Side-chain replacements in a minibinder against a DMP19 family protein

The target was a DMP19 family protein from Methylomicrobium lacus, or possibly one domain of it. Its binding site was largely helical, with nonpolar residues such as I13, I38, F52 and W99 among acidic ones such as D6, D10, D40 and E103. An 83-residue minibinder addressed this site with its first two helices.

Target sequence: MADLIDTTVDKLIRRGFDPMRSPFAHKVAVMLVTAQGIIDNGGFEYLFGNPFHQETRLEDFIAVYEAVGAAKSAEAFQVALTRWREGLSDFESLDAVLWANSEANYKKLDEYIVNHESEYV

Starting binder sequence: SVEGLSYAGQRLYFQFPVNVQNRALRRRVLKRRAEGHKMTLREFARLAKQVEEAGLRWFDTRTEESRAAWQEATRRLIEAIQA

A model of the two together, with the target as the first chain:
């Protein structure tokens, strides 16, 4: 069975997802999967060093976690962004929040996509 | 098509399939930890980063050396999960 998140995000990327111009619901799906994946694969240090964010508004990452109801992850992201902008690089406790909540965040995104089906046609 | 995307958009197109693969592998780590497997999520993240960075280097350079490095990083992650 194809994963709804994976099918949806693949479709949006193939259609030309643009993190600066795409509808917010598309940002929720693509940016949350991208950020969560990068953080799961190397923490916030890896996220902030990754070229993908160079064409994004970093606050949009926080907004998409908030939109799906991932409040603890959004809060950790905000703290991490503030630290990074101040030139700090200690993210270990914040990575732990995102790692611990990774499966729950994907579940919340799945629910968001189901509840906003018309945005993804 | 991907050719009409910015460089960041093209990296996203490449990164997404790697992310799908790593997410599946991460779920295997979580299941194996319940069975006593020693690999932590921090160690998973470290090895998974090596896979993704190597894949991006292959995307940027398209050499046999960079492809082999990507394959090797992938093999190391899978072996660590199975150990």
């Amino acid at each position: 069975m194809a994963d709804l998140i994976d099918t949806t995000v693949d479709k949006l990327i193939r259609r030309g997802f643009d993190p600066m111009r795409s509808p917010f619901a598309h940002k929720v799906a693509v940016m949350l999967v991208t950020a969560q994946g990068i953080i799961d694969n190397g923490g916030f240090e890896y996220l902030f060093g990754n070229p993908f964010h160079q064409e994004t508004r970093l606050e949009d990452f926080i907004a998409v976690y908030e939109a799906v109801g991932a409040a603890k992850s959004a809060e950790a992201f905000q703290v991490a962004l503030t630290r990074w902008r101040e030139g700090l690089s200690d993210f270990e406790s914040l990575d732990a929040v995102l790692w611990a909540n990774s499966e729950a965040n994907y579940k919340k995104l799945d629910e968001y996509i189901v509840n906003h089906e018309s945005e993804y046609v | 098509s991907v050719e009409g995307l910015s460089y960041a958009g093209q990296r996203l197109y490449f990164q997404f399939p790697v992310n799908v693969q790593n997410r599946a592998l991460r779920r295997r780590v979580l299941k194996r930890r319940a069975e006593g497997h020693k690999m932590t999520l921090r160690e998973f993240a470290r090895l998974a980063k090596q896979v993704e960075e190597a894949g991006l280097r292959w995307f940027d350079t398209r050499t046999e050396e960079s492809r082999a490095a990507w394959q090797e990083a992938t093999r190391r992650l899978i072996e660590a999960i199975q150990a």

All structures and effects described here were predicted by a structural model and remain unverified by measurement. Each mutant carried one replacement in the binder and was compared with the template, the best design up to that point.

1. Following R23->D, the complex was predicted to show severely impaired binding. In helix 1 of the binder, R23 had formed salt bridges with target D3 and D6 and rested against target Y106. The mutant could not be placed reliably on the target, probably because a short, negative side chain turned attraction to these aspartates into repulsion. The template kept R23.

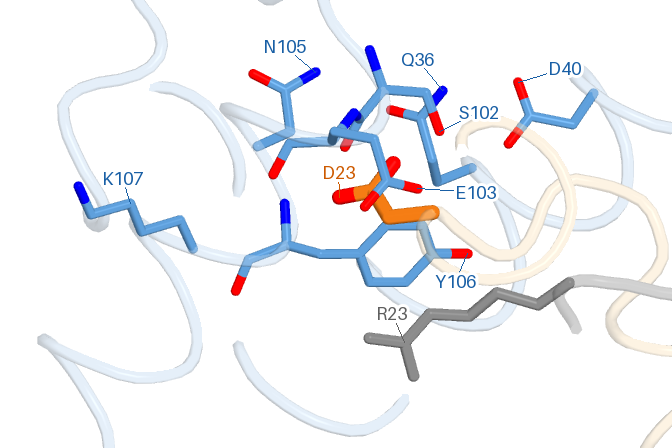
R23->D laid onto the earlier pose, with the old side chain gray, the new one orange and target residues, including D40, E103 and Y106, blue. Only one of the repeated predictions is pictured each time, with dashes for its possible hydrogen bonds; the discussion ignores those that don't recur across predictions.

2. F16->E may have rendered the binder far less potent than the template, according to the model. The helix 1 phenylalanine had lain across target V9, I13 and V33 and against D6 and D10, whereas the mutant found no dependable binding position. Glutamate presumably sacrificed nonpolar packing while bringing negative charge near those aspartates. F16 was retained.

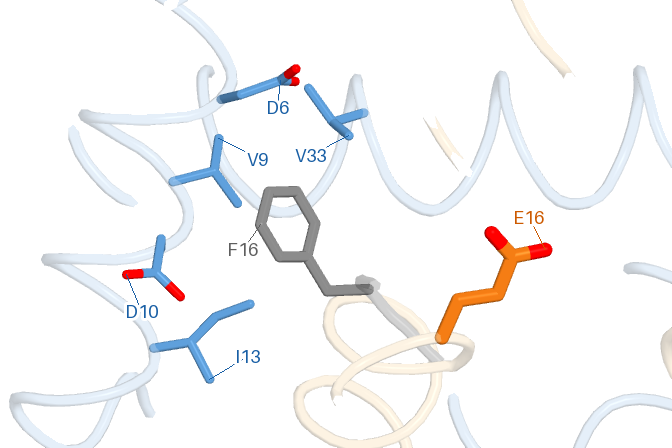
F16->E laid onto the earlier pose, with target D6, V9, D10, I13 and V33.

3. Given R11->H, the model expected greatly diminished binding. R11, in helix 1, had only grazed target P51, yet the mutant's placement became uncertain. So slight a contact did not explain the loss, although arginine's length or positive charge may have mattered. R11 stayed.

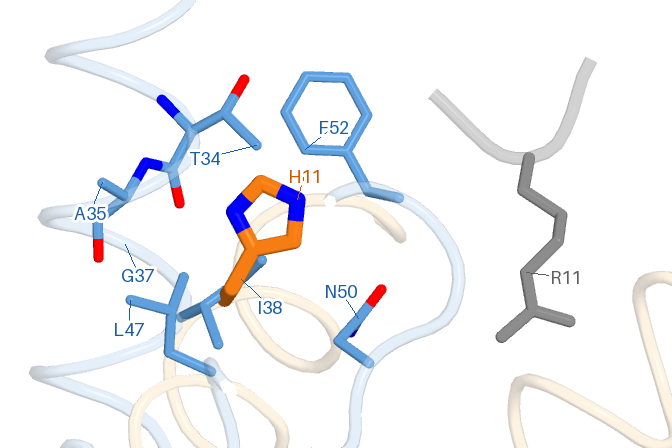
R11->H laid onto the earlier pose, with target residues including I38, N50 and F52.

4. By the model's reckoning, the D60->E mutant was a stronger binder than the template. Neither acid at this helix 2 position touched the target consistently. Elsewhere, binder A8 gained packing against target F52, while binder K49 and E53 lost theirs against target G42 and Y46, respectively. The benefit was presumably indirect, perhaps reflecting glutamate's greater preference for helices. This mutant became the template.

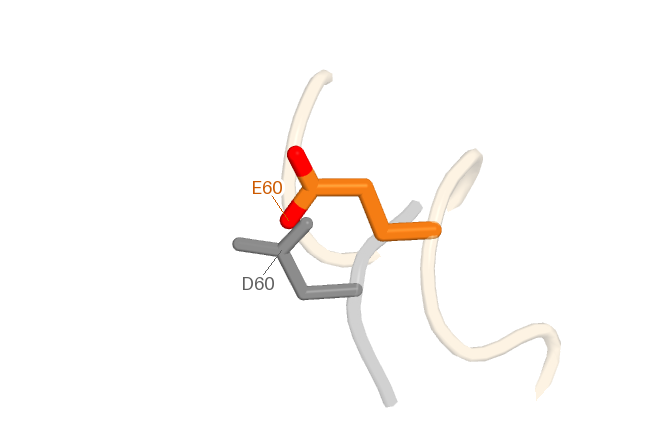
D60->E, with the old binder laid onto the new pose and no target residue close enough to be drawn.

5. After P17->L, the complex showed a large predicted improvement in binding. Neither residue made a lasting target contact, but proline lacks the backbone NH needed for helical hydrogen bonding, so leucine may have let helix 1 settle differently. Binder L5 now packed against target I13 and R14, and binder Y13 hydrogen-bonded to target D10. Meanwhile, binder A8 drew away from target F52 and E55, and binder L12 from target T34. L17 joined E60 in the template.

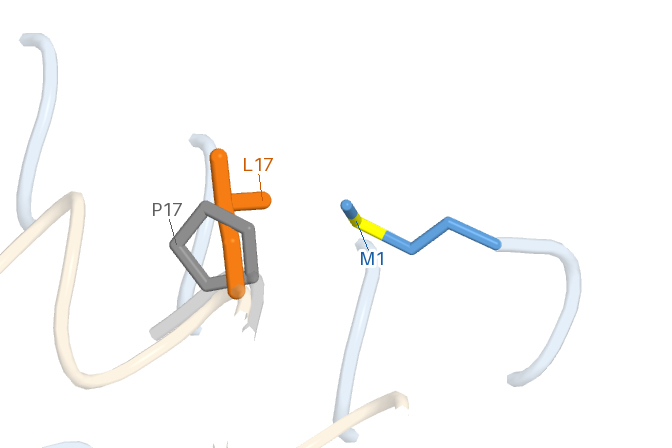
P17->L beside target M1.

6. K49->I was predicted to make the binder less potent. In helix 2, both residues formed a backbone-to-backbone hydrogen bond with target N41 and packed against target G42 and Y46, so the contacts did not account for the decline. Losing a positive charge near an acidic target, or placing a β-branched residue in a helix, may have contributed. K49 was kept.

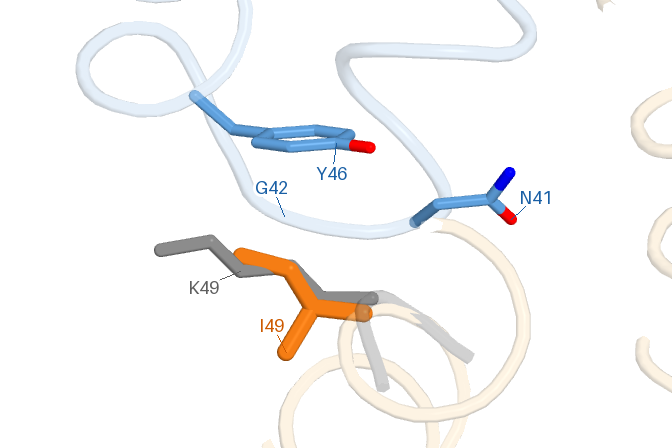
K49->I with target N41, G42 and Y46.

7. With F44->Y, the model expected essentially unaltered binding. F44, in helix 2, had just brushed target D40 and N41, and the added hydroxyl formed a hydrogen bond with N41. Binder N19, however, lost its own bond to N41 and its packing against target G37, bonding instead to the backbone of target V33. Binder R42 also gained packing against target E92. These changes apparently offset one another, and F44 remained.

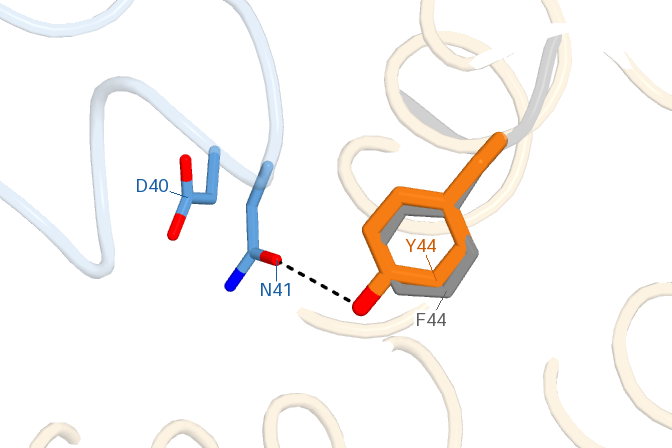
F44->Y with target D40 and N41.

8. In the model's estimation, the R42->K mutant was about as good a binder as the template. From helix 2, lysine reproduced arginine's salt bridge with target E92 and its packing against target W99. Either long, positive side chain seemed adequate, and the template was left unchanged.

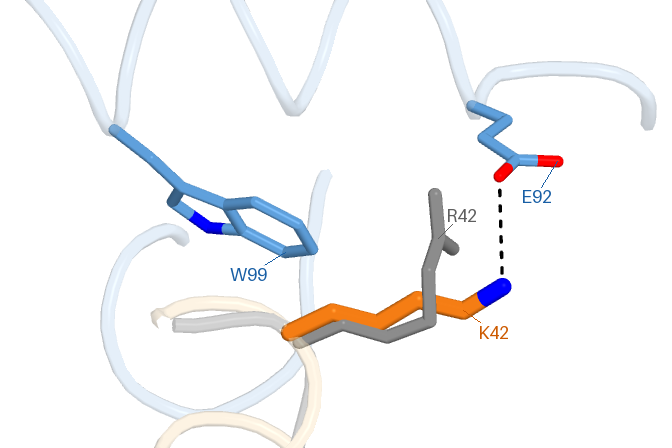
R42->K with target E92 and W99.

9. Following F44->H, predicted binding was severely impaired. Like phenylalanine, histidine lay only at the margin of target D40 and N41, while binder R23 switched its salt bridge from target D6 to E103. These contacts offered no clear explanation. Since tyrosine had been tolerated, the smaller, more polar ring may have supported the binder's own packing less well. F44 was again retained.

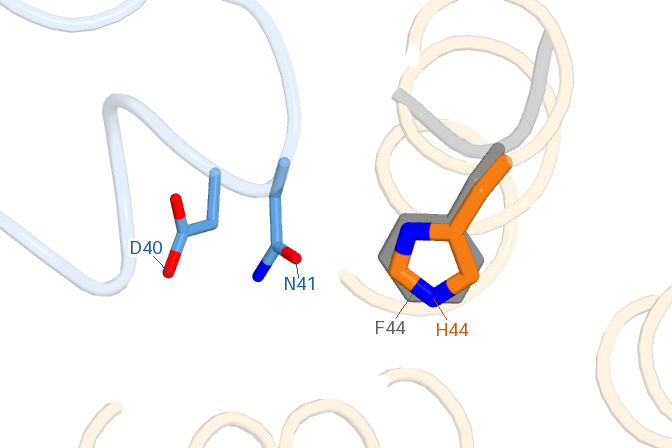
F44->H with target D40 and N41.

10. A8->E appeared to leave the binder's predicted potency about equal to the template's. The helix 1 alanine had scarcely reached target E55, whereas glutamate packed against it, bringing like charges together. Binder R42 also gained packing against target E92. Any repulsion was apparently mild or compensated, and the replacement was not adopted.

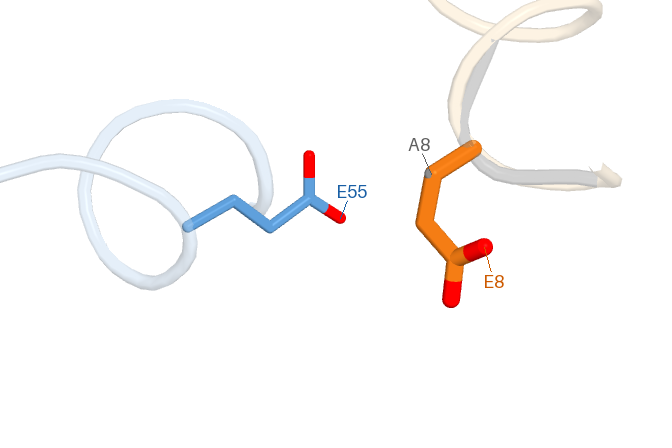
A8->E beside target E55.

11. Given E53->M, the model expected little change in binding. Both side chains extended from helix 2 to rest against target Y46, suggesting that this contact depended on their carbon chains rather than on charge. The template kept E53.

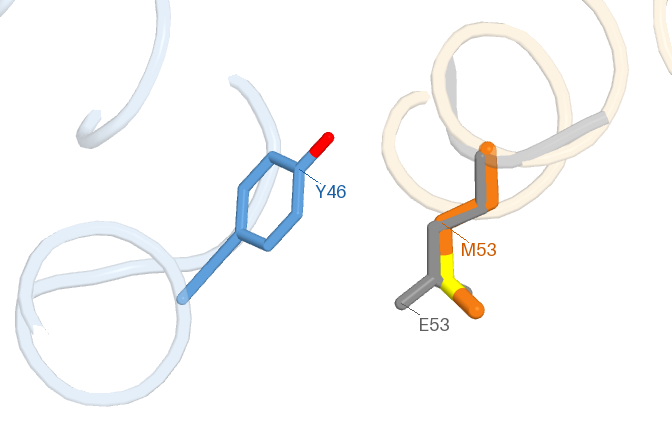
E53->M beside target Y46.

12. As modelled, the E52->Y mutant bound about as well as the template. E52, in helix 2, had hydrogen-bonded to target N41 and Y46 and packed against the latter. Tyrosine gave up those bonds but packed against target I38, N41, Y46 and F52. Binder Q15 and L56 gained contact with target F52, while binder L12 lost it and Q15 left target I38. Broader packing seemingly just balanced the lost interactions, and E52 stayed.

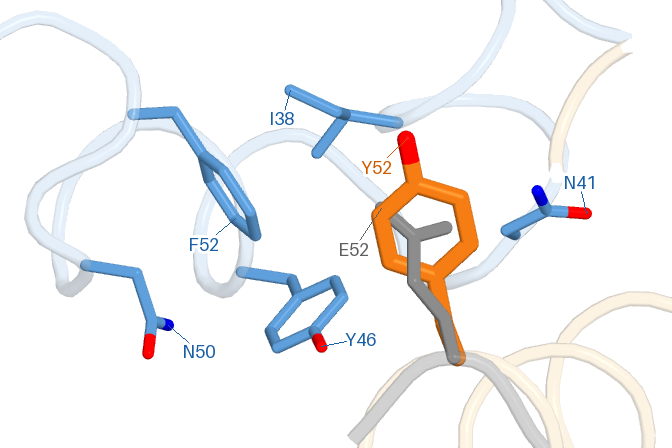
E52->Y with target I38, N41, Y46, N50 and F52.

13. After R27->H, the complex showed largely unchanged binding in the model. This helix 1 position still packed against target E103, but its salt bridge became a hydrogen bond. Binder R23 and R26 formed salt bridges with E103, perhaps compensating, and R23 released target D6. The same R23 switch had accompanied F44->H, so it was unlikely to explain that loss by itself. R27 was retained.

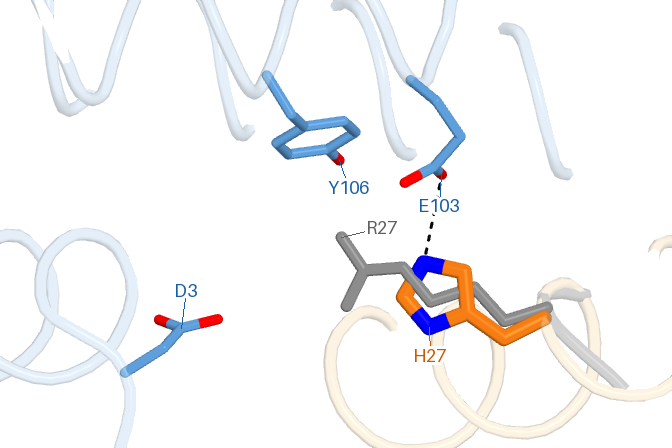
R27->H with target D3, E103 and Y106.

14. Y13->W was predicted to leave the binder similarly potent. From helix 1, tyrosine had hydrogen-bonded to target D10 and R14 and packed against both, as well as target I13. Tryptophan preserved the bond to D10 and the packing against I13 and R14, which suggested that an aromatic hydrogen-bond donor sufficed. Y13 remained.

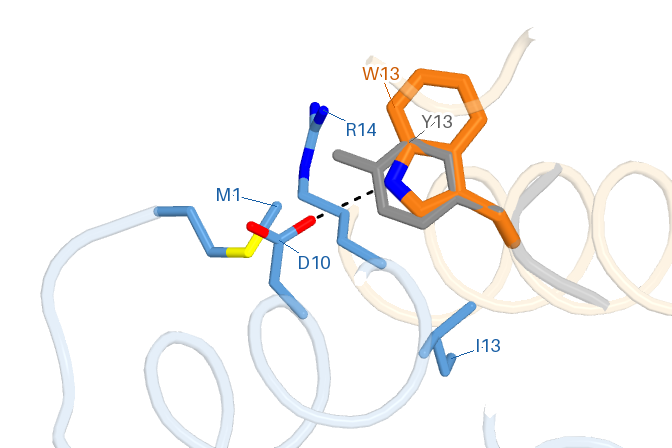
Y13->W with target M1, D10, I13 and R14.

15. With N19->H, the model expected improved binding. The helix 1 asparagine had touched target G37 and hydrogen-bonded to target N41. Histidine spread its ring across target T34, G37 and I38, while binder N22 took over hydrogen bonding to N41. The ring probably filled the space over the small glycine more fully without depriving N41 of a partner. H19 entered the template alongside L17 and E60.

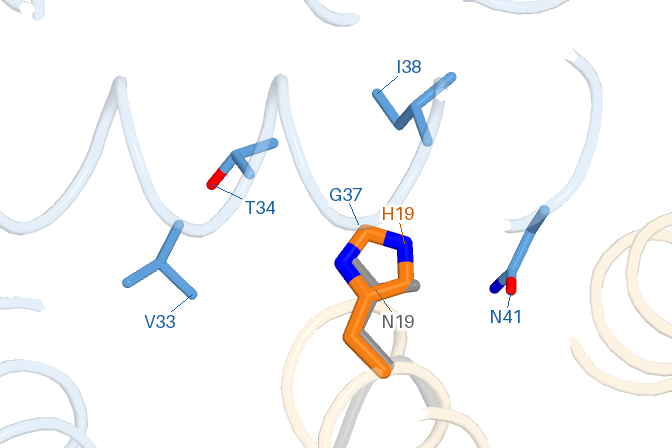
N19->H with target V33, T34, G37, I38 and N41.

16. By the model's reckoning, the L41->N mutant was on a par with the template. Leucine at this helix 2 position had packed against target W99, and asparagine did likewise. The contact apparently did not require a hydrophobic side chain. L41 was kept.

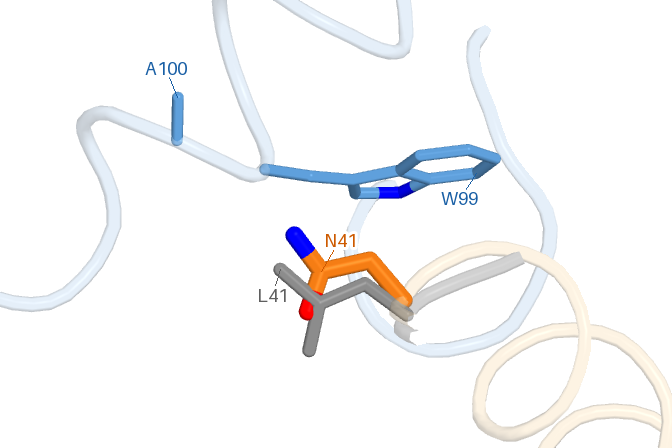
L41->N with target W99 and A100.

17. Following Q15->V, predicted binding was about the same. Q15, in helix 1, had packed against target I38 and hydrogen-bonded to target N50. The shorter valine maintained neither interaction, and binder F16 lost contact with target V33. These contacts therefore seemed dispensable, but Q15 remained in the template.

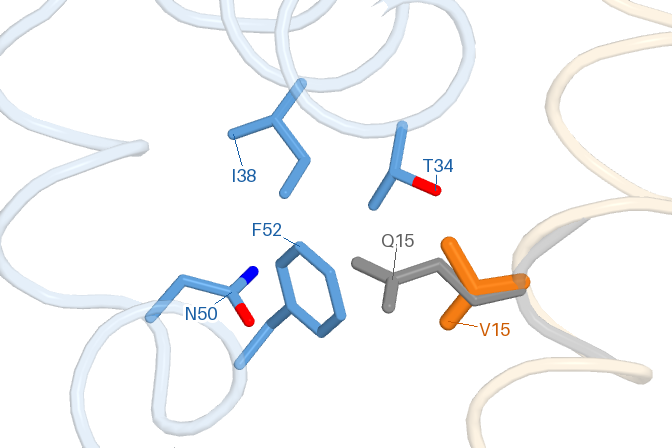
Q15->V with target T34, I38, N50 and F52.

18. L41->V left the binder's computed potency close to the template's. Valine still packed against target W99, and binder F16 gained contact with target M1. Together with the asparagine mutant, this suggested a position tolerant of changes in both size and polarity. The replacement was not carried forward.

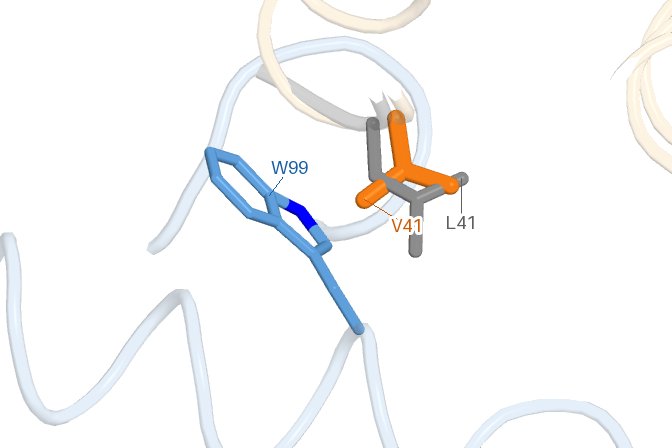
L41->V beside target W99.

The best design overall combined D60->E, P17->L and N19->H. It was predicted to bind far better than the starting binder, and its interface was modelled with confidence.

Final binder sequence: SVEGLSYAGQRLYFQFLVHVQNRALRRRVLKRRAEGHKMTLREFARLAKQVEEAGLRWFETRTEESRAAWQEATRRLIEAIQA

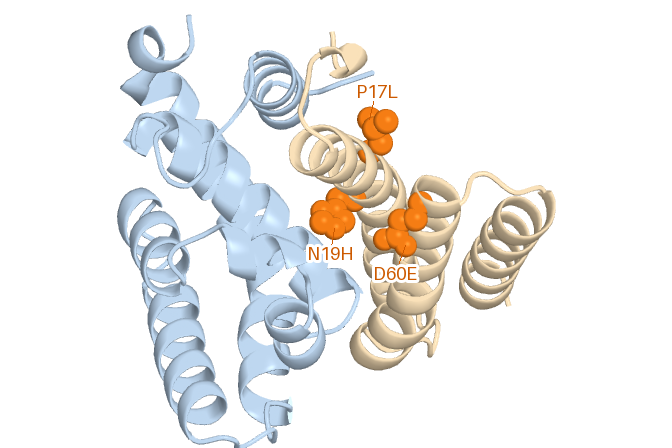
The whole final complex, with the target pale blue, the binder pale orange and side chains that differ from the start shown as orange spheres.

Taken together, the predictions favored an interface carried mainly by binder helix 1, with phenylalanine at position 16 over target V9, I13 and V33, arginine at 23 near target D6 and Y106, and histidine at 19 against target T34, G37 and I38. An aromatic hydrogen-bond donor at 13 suited target D10 and R14. Binder R26 paired with target D40 and binder N22 with target N41, although neither was varied. Leucine at 17 and glutamate at 60 were favored without steady target contact, possibly through helix geometry or stability.

For reasons the contacts left unclear, the predictions also preferred arginine at binder position 11, lysine at 49, and phenylalanine or tyrosine at 44. Positions 8, 15, 27, 41, 42, 52 and 53 tolerated the alternatives tried, and extra contacts alone did not ensure a predicted gain. The model disfavored acidic residues at 16 and 23, histidine at 11 and 44, isoleucine at 49 and proline at 17.